The target was Immunity protein 50 from Pseudomonas.

Target sequence: MNSFSVADGTVKKITSTPGILVVNFTDWKEQDWTITFENLIAFQSLGAEGEEISEIIESKKILIENINTEDIDDTIKSYSFISAWSSTPALVIVAKGYEAKKT

Starting minibinder sequence: MIHIINKKELTAEEVERILEDYRARGFRVFYWVGFPLRPGIRVLELQNRETGEQYIINYREAQ

Modelled complex:
């Protein structure tokens, strides 16, 4: 698992391709990261682009409605980017995991 | 002001080109839900936070 500190960083751009969600992210040190979620089942943005993030919460609960349960197995998790301003999720991603690499 | 645009079927590449255009105009993705394993109708909401202008793009996701 590759993890990095997201506190006080900002989501810059969300790119969706089949099976992959790419999140361009700038951390508090102004370093750019590419966060890649593979085996993407679903995603939901609510104000994520341009939003400052306090944390990513990983949960075994599936947090997006209307997902076909046949697509879900025990490796699938919900990843929530929590807004530093509202303390609510700005971006929720249902996938197997992610990797973060410096851009 | 809210603008509603109805598109036909769009590929992921076509959606990204649309996003590039709106982002260059100061818009950001506000609401967007994707289910890559299932074809279906999608709603993409774009918002310019400085002007309050919004675009809602309805489309069918191909692939």
């Amino acid at each position: 698992m590759n993890s990095f500190s997201v506190a006080d960083g900002t989501v810059k751009k969300i790119t969706s391709t089949p099976g992959i969600l790419v999140v361009n992210f700038t951390d508090w040190k102004e370093q750019d990261w590419t966060i890649t979620f593979e085996n993407l089942i679903a995603f939901q943005s609510l104000g994520a682009e341009g939003e400052e993030i306090s944390e990513i919460i990983e949960s075994k609960k599936i947090l997006i409605e209307n997902i076909n349960t046949e697509d879900i197995d025990d490796t699938i998790k919900s990843y929530s980017f929590i807004s530093a301003w509202s303390s609510t999720p700005a971006l929720v991603i249902v996938a197997k995991g992610y990797e973060a690499k410096k851009t | 002001m809210i603008h509603i645009i109805n598109k036909k079927e769009l590929t992921a590449e076509e959606v990204e080109r649309i996003l590039e255009d709106y982002r260059a105009r100061g818009f950001r993705v506000f609401y967007w839900v994707g289910f890559p394993l299932r074809p279906g109708i999608r709603v993409l909401e774009l918002q310019n936070r400085e002007t309050g202008e919004q675009y809602i793009i309805n489309y069918r996701e191909a692939q």

All structures were generated by a model, and the effects on binding were predicted by scoring them, not measured.

The first design combined the binder substitutions Val33Leu and Glu61Leu, and computed binding went up. On the binder's second strand, Leu33 lay against target Gln44 as valine had, while neighbouring binder Tyr31 gained packing and a hydrogen bond with that glutamine. Loop position 61 had no stable target contact with either side chain. Neither substitution could be credited alone, and both entered the parent sequence.

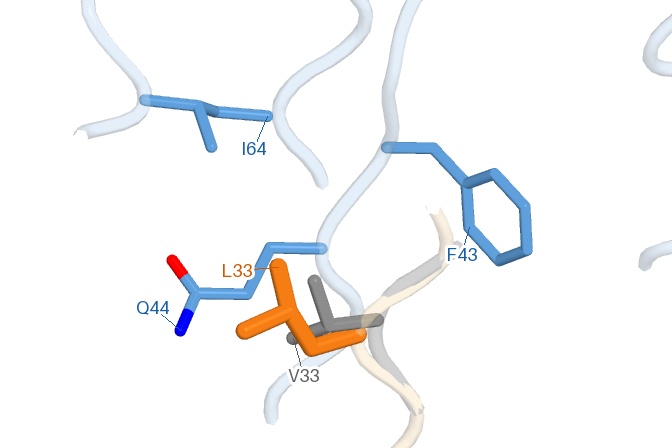
Val33Leu beside target Phe43, Gln44 and Ile64, with the old side chain in gray, the new one in orange and target residues in blue. In every panel, a dashed line is a polar contact in that particular model; some don't hold up in repeat predictions, and the text doesn't count them.

With Arg28Lys and Trp32Thr, computed binding fell sharply. In the parent's second strand, Arg28 had touched target Glu49, and Trp32 had rested on target Phe43 while pairing with the backbone of Ser45. The variant could not be placed reliably on the target, so there were no new contacts to interpret.

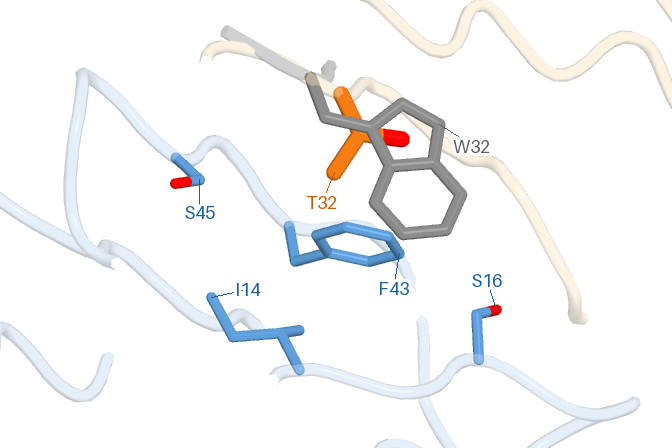
Trp32Thr with target Ile14, Ser16, Phe43 and Ser45.

Arg42His, on the binder's third strand, was superior by the score. Arginine had made no lasting contact, whereas histidine hydrogen-bonded to target Ser16 and packed against target Phe43. The compact ring probably fitted this spot better than a long, charged chain. Binder Glu16 also gained a salt bridge to target Lys13, although binder Arg23 lost its contacts with target Lys13 and Ile14. His42 was carried forward.

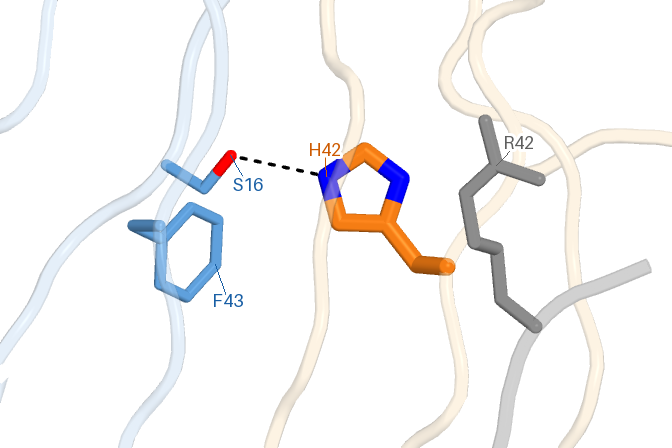
Arg42His with target Ser16 and Phe43.

Leu37Met sent computed binding far down. Leucine in this binder loop had sat against target Pro18 and Gly19, and methionine lay against target Ile41 instead. Binder His42 lost both its target partners, and the salt bridge from binder Glu16 disappeared, suggesting that the disturbance spread beyond the loop.

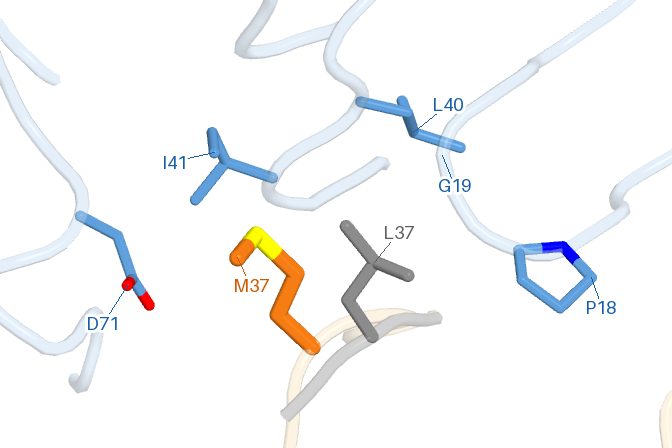
Leu37Met among target Pro18, Gly19, Leu40, Ile41 and Asp71.

A design carrying Tyr31Trp and Ala62Ile was inferior to the parent sequence by the score. Tryptophan reproduced tyrosine's hydrogen bond to target Gln44 and its packing against Gln44 and Leu46, while binder position 62 only grazed target Pro18 in either form. These contacts did not explain the decline.

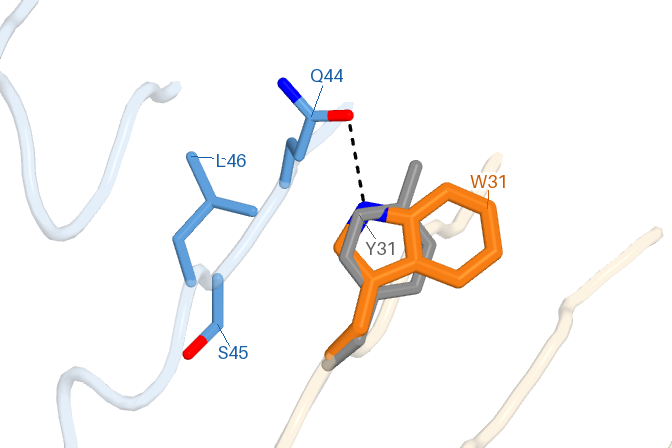
Tyr31Trp alongside target Gln44, Ser45 and Leu46.

Computed binding went down with Phe35His. At the end of the binder's second strand, phenylalanine had covered target Ala42, Ile64 and Ile67. Histidine kept Ile67, touched target Asn66 and hydrogen-bonded to the backbone of target Glu65, but left Ala42 and Ile64. The new bond apparently did not make up for poorer coverage of this hydrophobic patch.

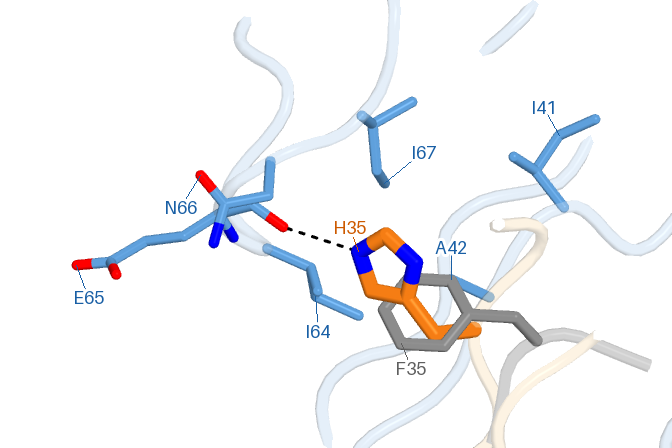
Phe35His near target Ala42, Ile64, Glu65, Asn66 and Ile67.

Trp32Met scored as inferior to the parent sequence. Methionine preserved the backbone hydrogen bond to target Ser45 and the packing against target Ile14 and Phe43, and it also touched Ser45 and Glu49. Reaching more residues did not help, perhaps because a thin, flexible chain buries this surface less well than a broad, rigid indole ring.

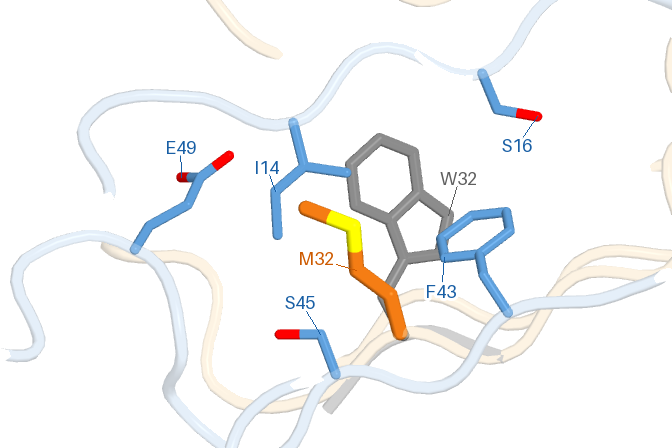
Trp32Met with target Ile14, Ser16, Phe43, Ser45 and Glu49.

Pairing Phe35Val with His42Thr produced a large drop in computed binding. Valine reached only target Ala42, giving up Ile64 and Ile67, and threonine kept neither of histidine's contacts with target Ser16 and Phe43. Both side chains were probably too short for their sites, though their shares of the loss could not be separated.

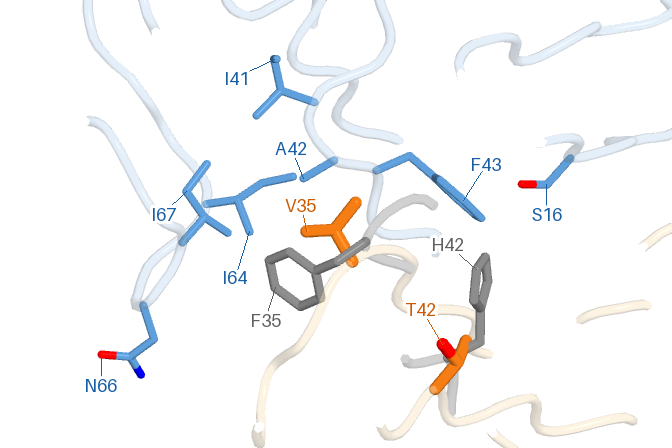
Phe35Val and His42Thr with target Ser16, Ala42, Phe43, Ile64 and Ile67.

Trp32Gln lowered computed binding. Glutamine held the backbone bond to target Ser45 and lay against Phe43 and Ser45, but no longer reached target Ile14. Since the strand pairing survived, as it had with methionine, the likely cost was the loss of the large aromatic side chain.

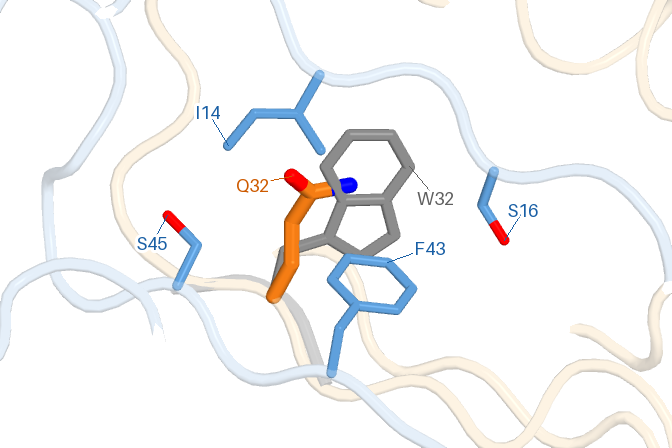
Trp32Gln beside target Ile14, Ser16, Phe43 and Ser45.

When Leu19Arg and Pro36Ala were made together, computed binding rose sharply. On the binder's first helix, Leu19 had lacked a stable target contact; arginine hydrogen-bonded to the backbone of target Ile14 and took over the salt bridge to target Glu49 from binder Arg23. In the binder loop, Ala36 kept proline's packing against target Leu40, exchanged Phe43 for Ile41 and formed a backbone hydrogen bond with Ile41. Alanine has the amide hydrogen that proline lacks, which may have let the strand pairing extend. Both substitutions joined the parent sequence.

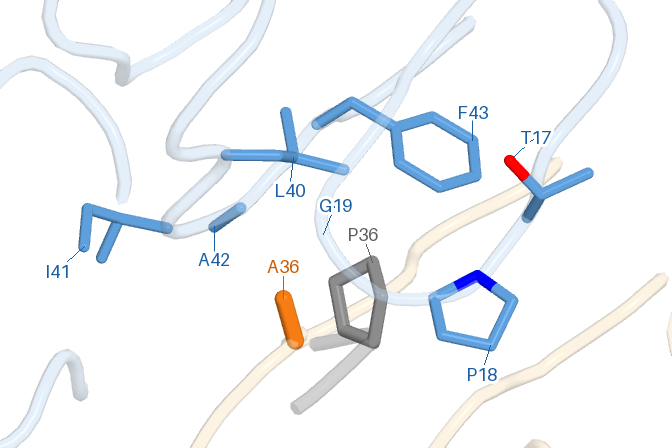
Pro36Ala among target residues including Leu40, Ile41, Ala42 and Phe43.

The design with Trp32Ile and Leu37Arg was far inferior to this new parent by the score. Isoleucine retained target Phe43 and the backbone bond to Ser45 but lost target Ile14 and Ser16. Binder Arg37 touched target Asp71, as leucine had, and added Ile41, but formed no salt bridge. Lost packing at position 32 plausibly contributed, though either substitution could have been costly.

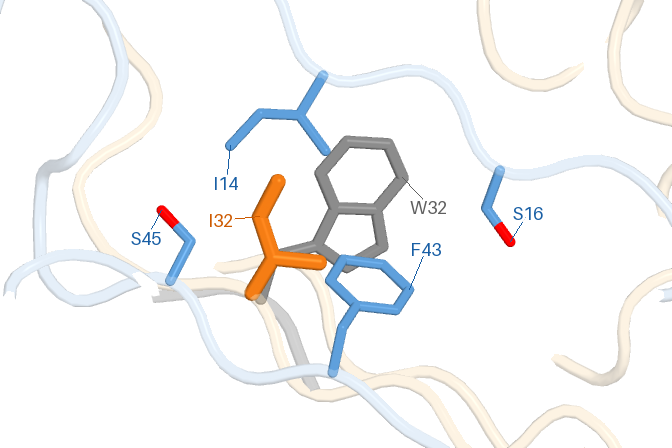
Trp32Ile with target Ile14, Ser16, Phe43 and Ser45.

Val29Thr with Arg38Asn left computed binding about level, and the parent sequence was retained. Either residue at binder position 29 merely brushed target Gly47 and Glu49. Binder Arg38 had formed salt bridges with Glu70 and Asp71 on a target helix, whereas asparagine hardly reached target Asn68. Those bridges seemed to add little, as is common for charge pairs exposed to water.

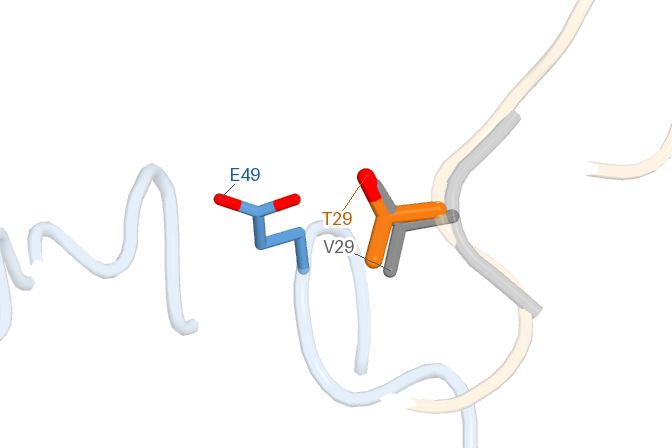
Val29Thr near target Glu49.

Arg19Met brought computed binding down. Methionine, long but uncharged, lost the hydrogen bond to the target Ile14 backbone and made only slight contact with target Glu49. Binder Arg23 resumed its salt bridge to Glu49 without restoring the score, which suggested that arginine's charge and hydrogen bonding were particularly useful at position 19.

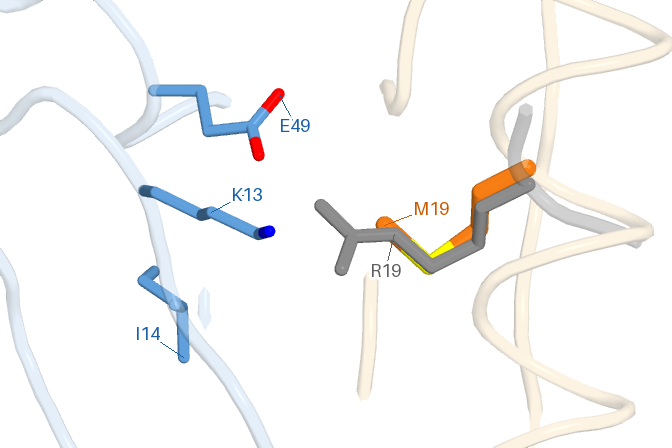
Arg19Met with target Lys13, Ile14 and Glu49.

Computed binding dropped steeply for Arg19Ala plus Phe35Tyr. Alanine lost both of arginine's links, to target Ile14 and Glu49. Tyrosine still covered target Ala42, Ile64 and Ile67, and traded contact with Asn66 for a hydrogen bond to the Glu65 backbone. Given the methionine result, removing arginine probably explained part of the fall; tyrosine's own effect remained unresolved.

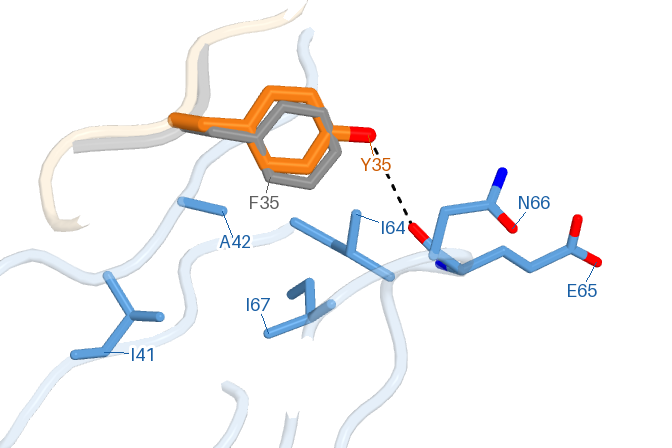
Phe35Tyr near target Ala42, Ile64, Glu65, Asn66 and Ile67.

By the score, Tyr31Asn together with Trp32His was inferior to the parent sequence. Asparagine still hydrogen-bonded to target Gln44 but lost tyrosine's packing against Gln44 and Leu46. Histidine kept target Phe43 and the Ser45 backbone bond while losing Ile14 and Ser16. With these hydrogen bonds intact, reduced packing by the two smaller side chains was the likely cause.

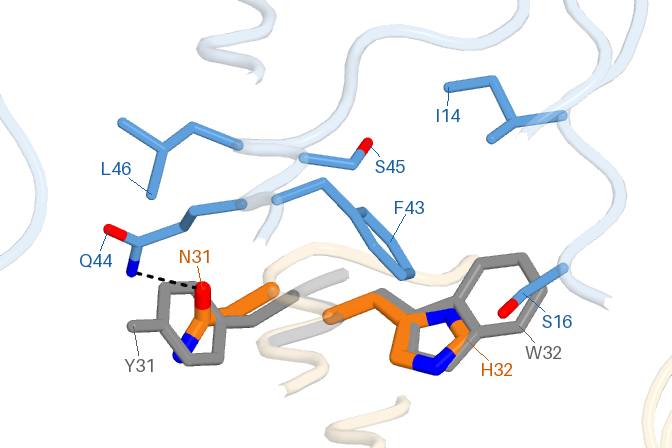
Tyr31Asn and Trp32His with target Ile14, Ser16, Phe43, Gln44, Ser45 and Leu46.

Val29Ala made no appreciable difference to computed binding and was not kept. Like valine and threonine, alanine only skimmed target Gly47 and Glu49, consistent with a minor role for this binder side chain.

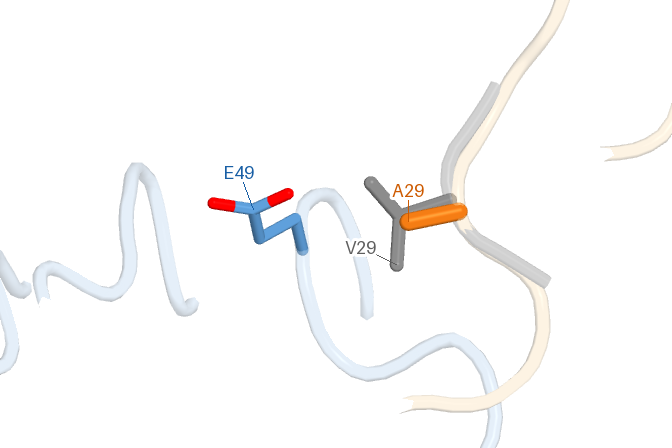
Val29Ala near target Glu49.

The best design overall carried Leu19Arg, Val33Leu, Pro36Ala, Arg42His and Glu61Leu, and was far superior to the starting sequence by the score, with a confidently predicted interface.

Its sequence: MIHIINKKELTAEEVERIREDYRARGFRVFYWLGFALRPGIHVLELQNRETGEQYIINYRLAQ

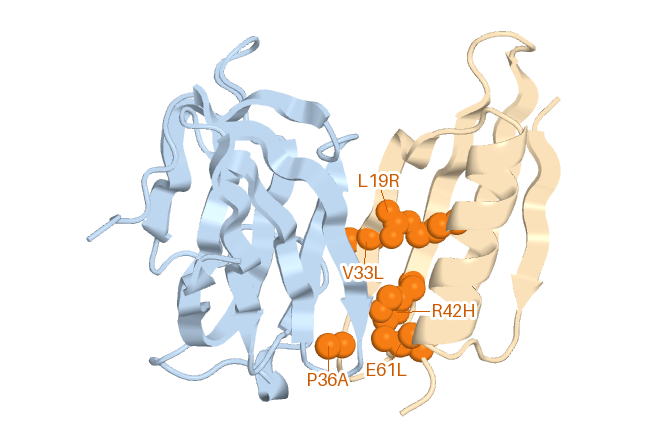
The whole final complex, with the target in pale blue, the binder in pale orange and side chains that differ from the start as orange spheres.

The predictions favored a binder strand paired along the target, with backbone hydrogen bonds from binder positions 30, 32, 34 and 36 to target Gly47, Ser45, Phe43 and Ile41. They preferred aromatic side chains along it: Trp32 over target Ile14, Ser16 and Phe43, and Phe35 on the hydrophobic patch of target Ala42, Ile64 and Ile67. Binder Tyr31 covered target Gln44 and Leu46, though it was never varied alone. Outside the strand, they favored binder Arg19 reaching target Glu49 and the Ile14 backbone, His42 beside target Phe43, and leucine over methionine at binder position 37. Alanine in place of proline at 36 accompanied a large predicted gain but was not tested separately.

The changes to avoid, by these predictions, were smaller side chains at binder position 32, histidine and probably short side chains at 35, and loss of the arginine at 19. Binder position 29, and apparently 38, tolerated the substitutions tried.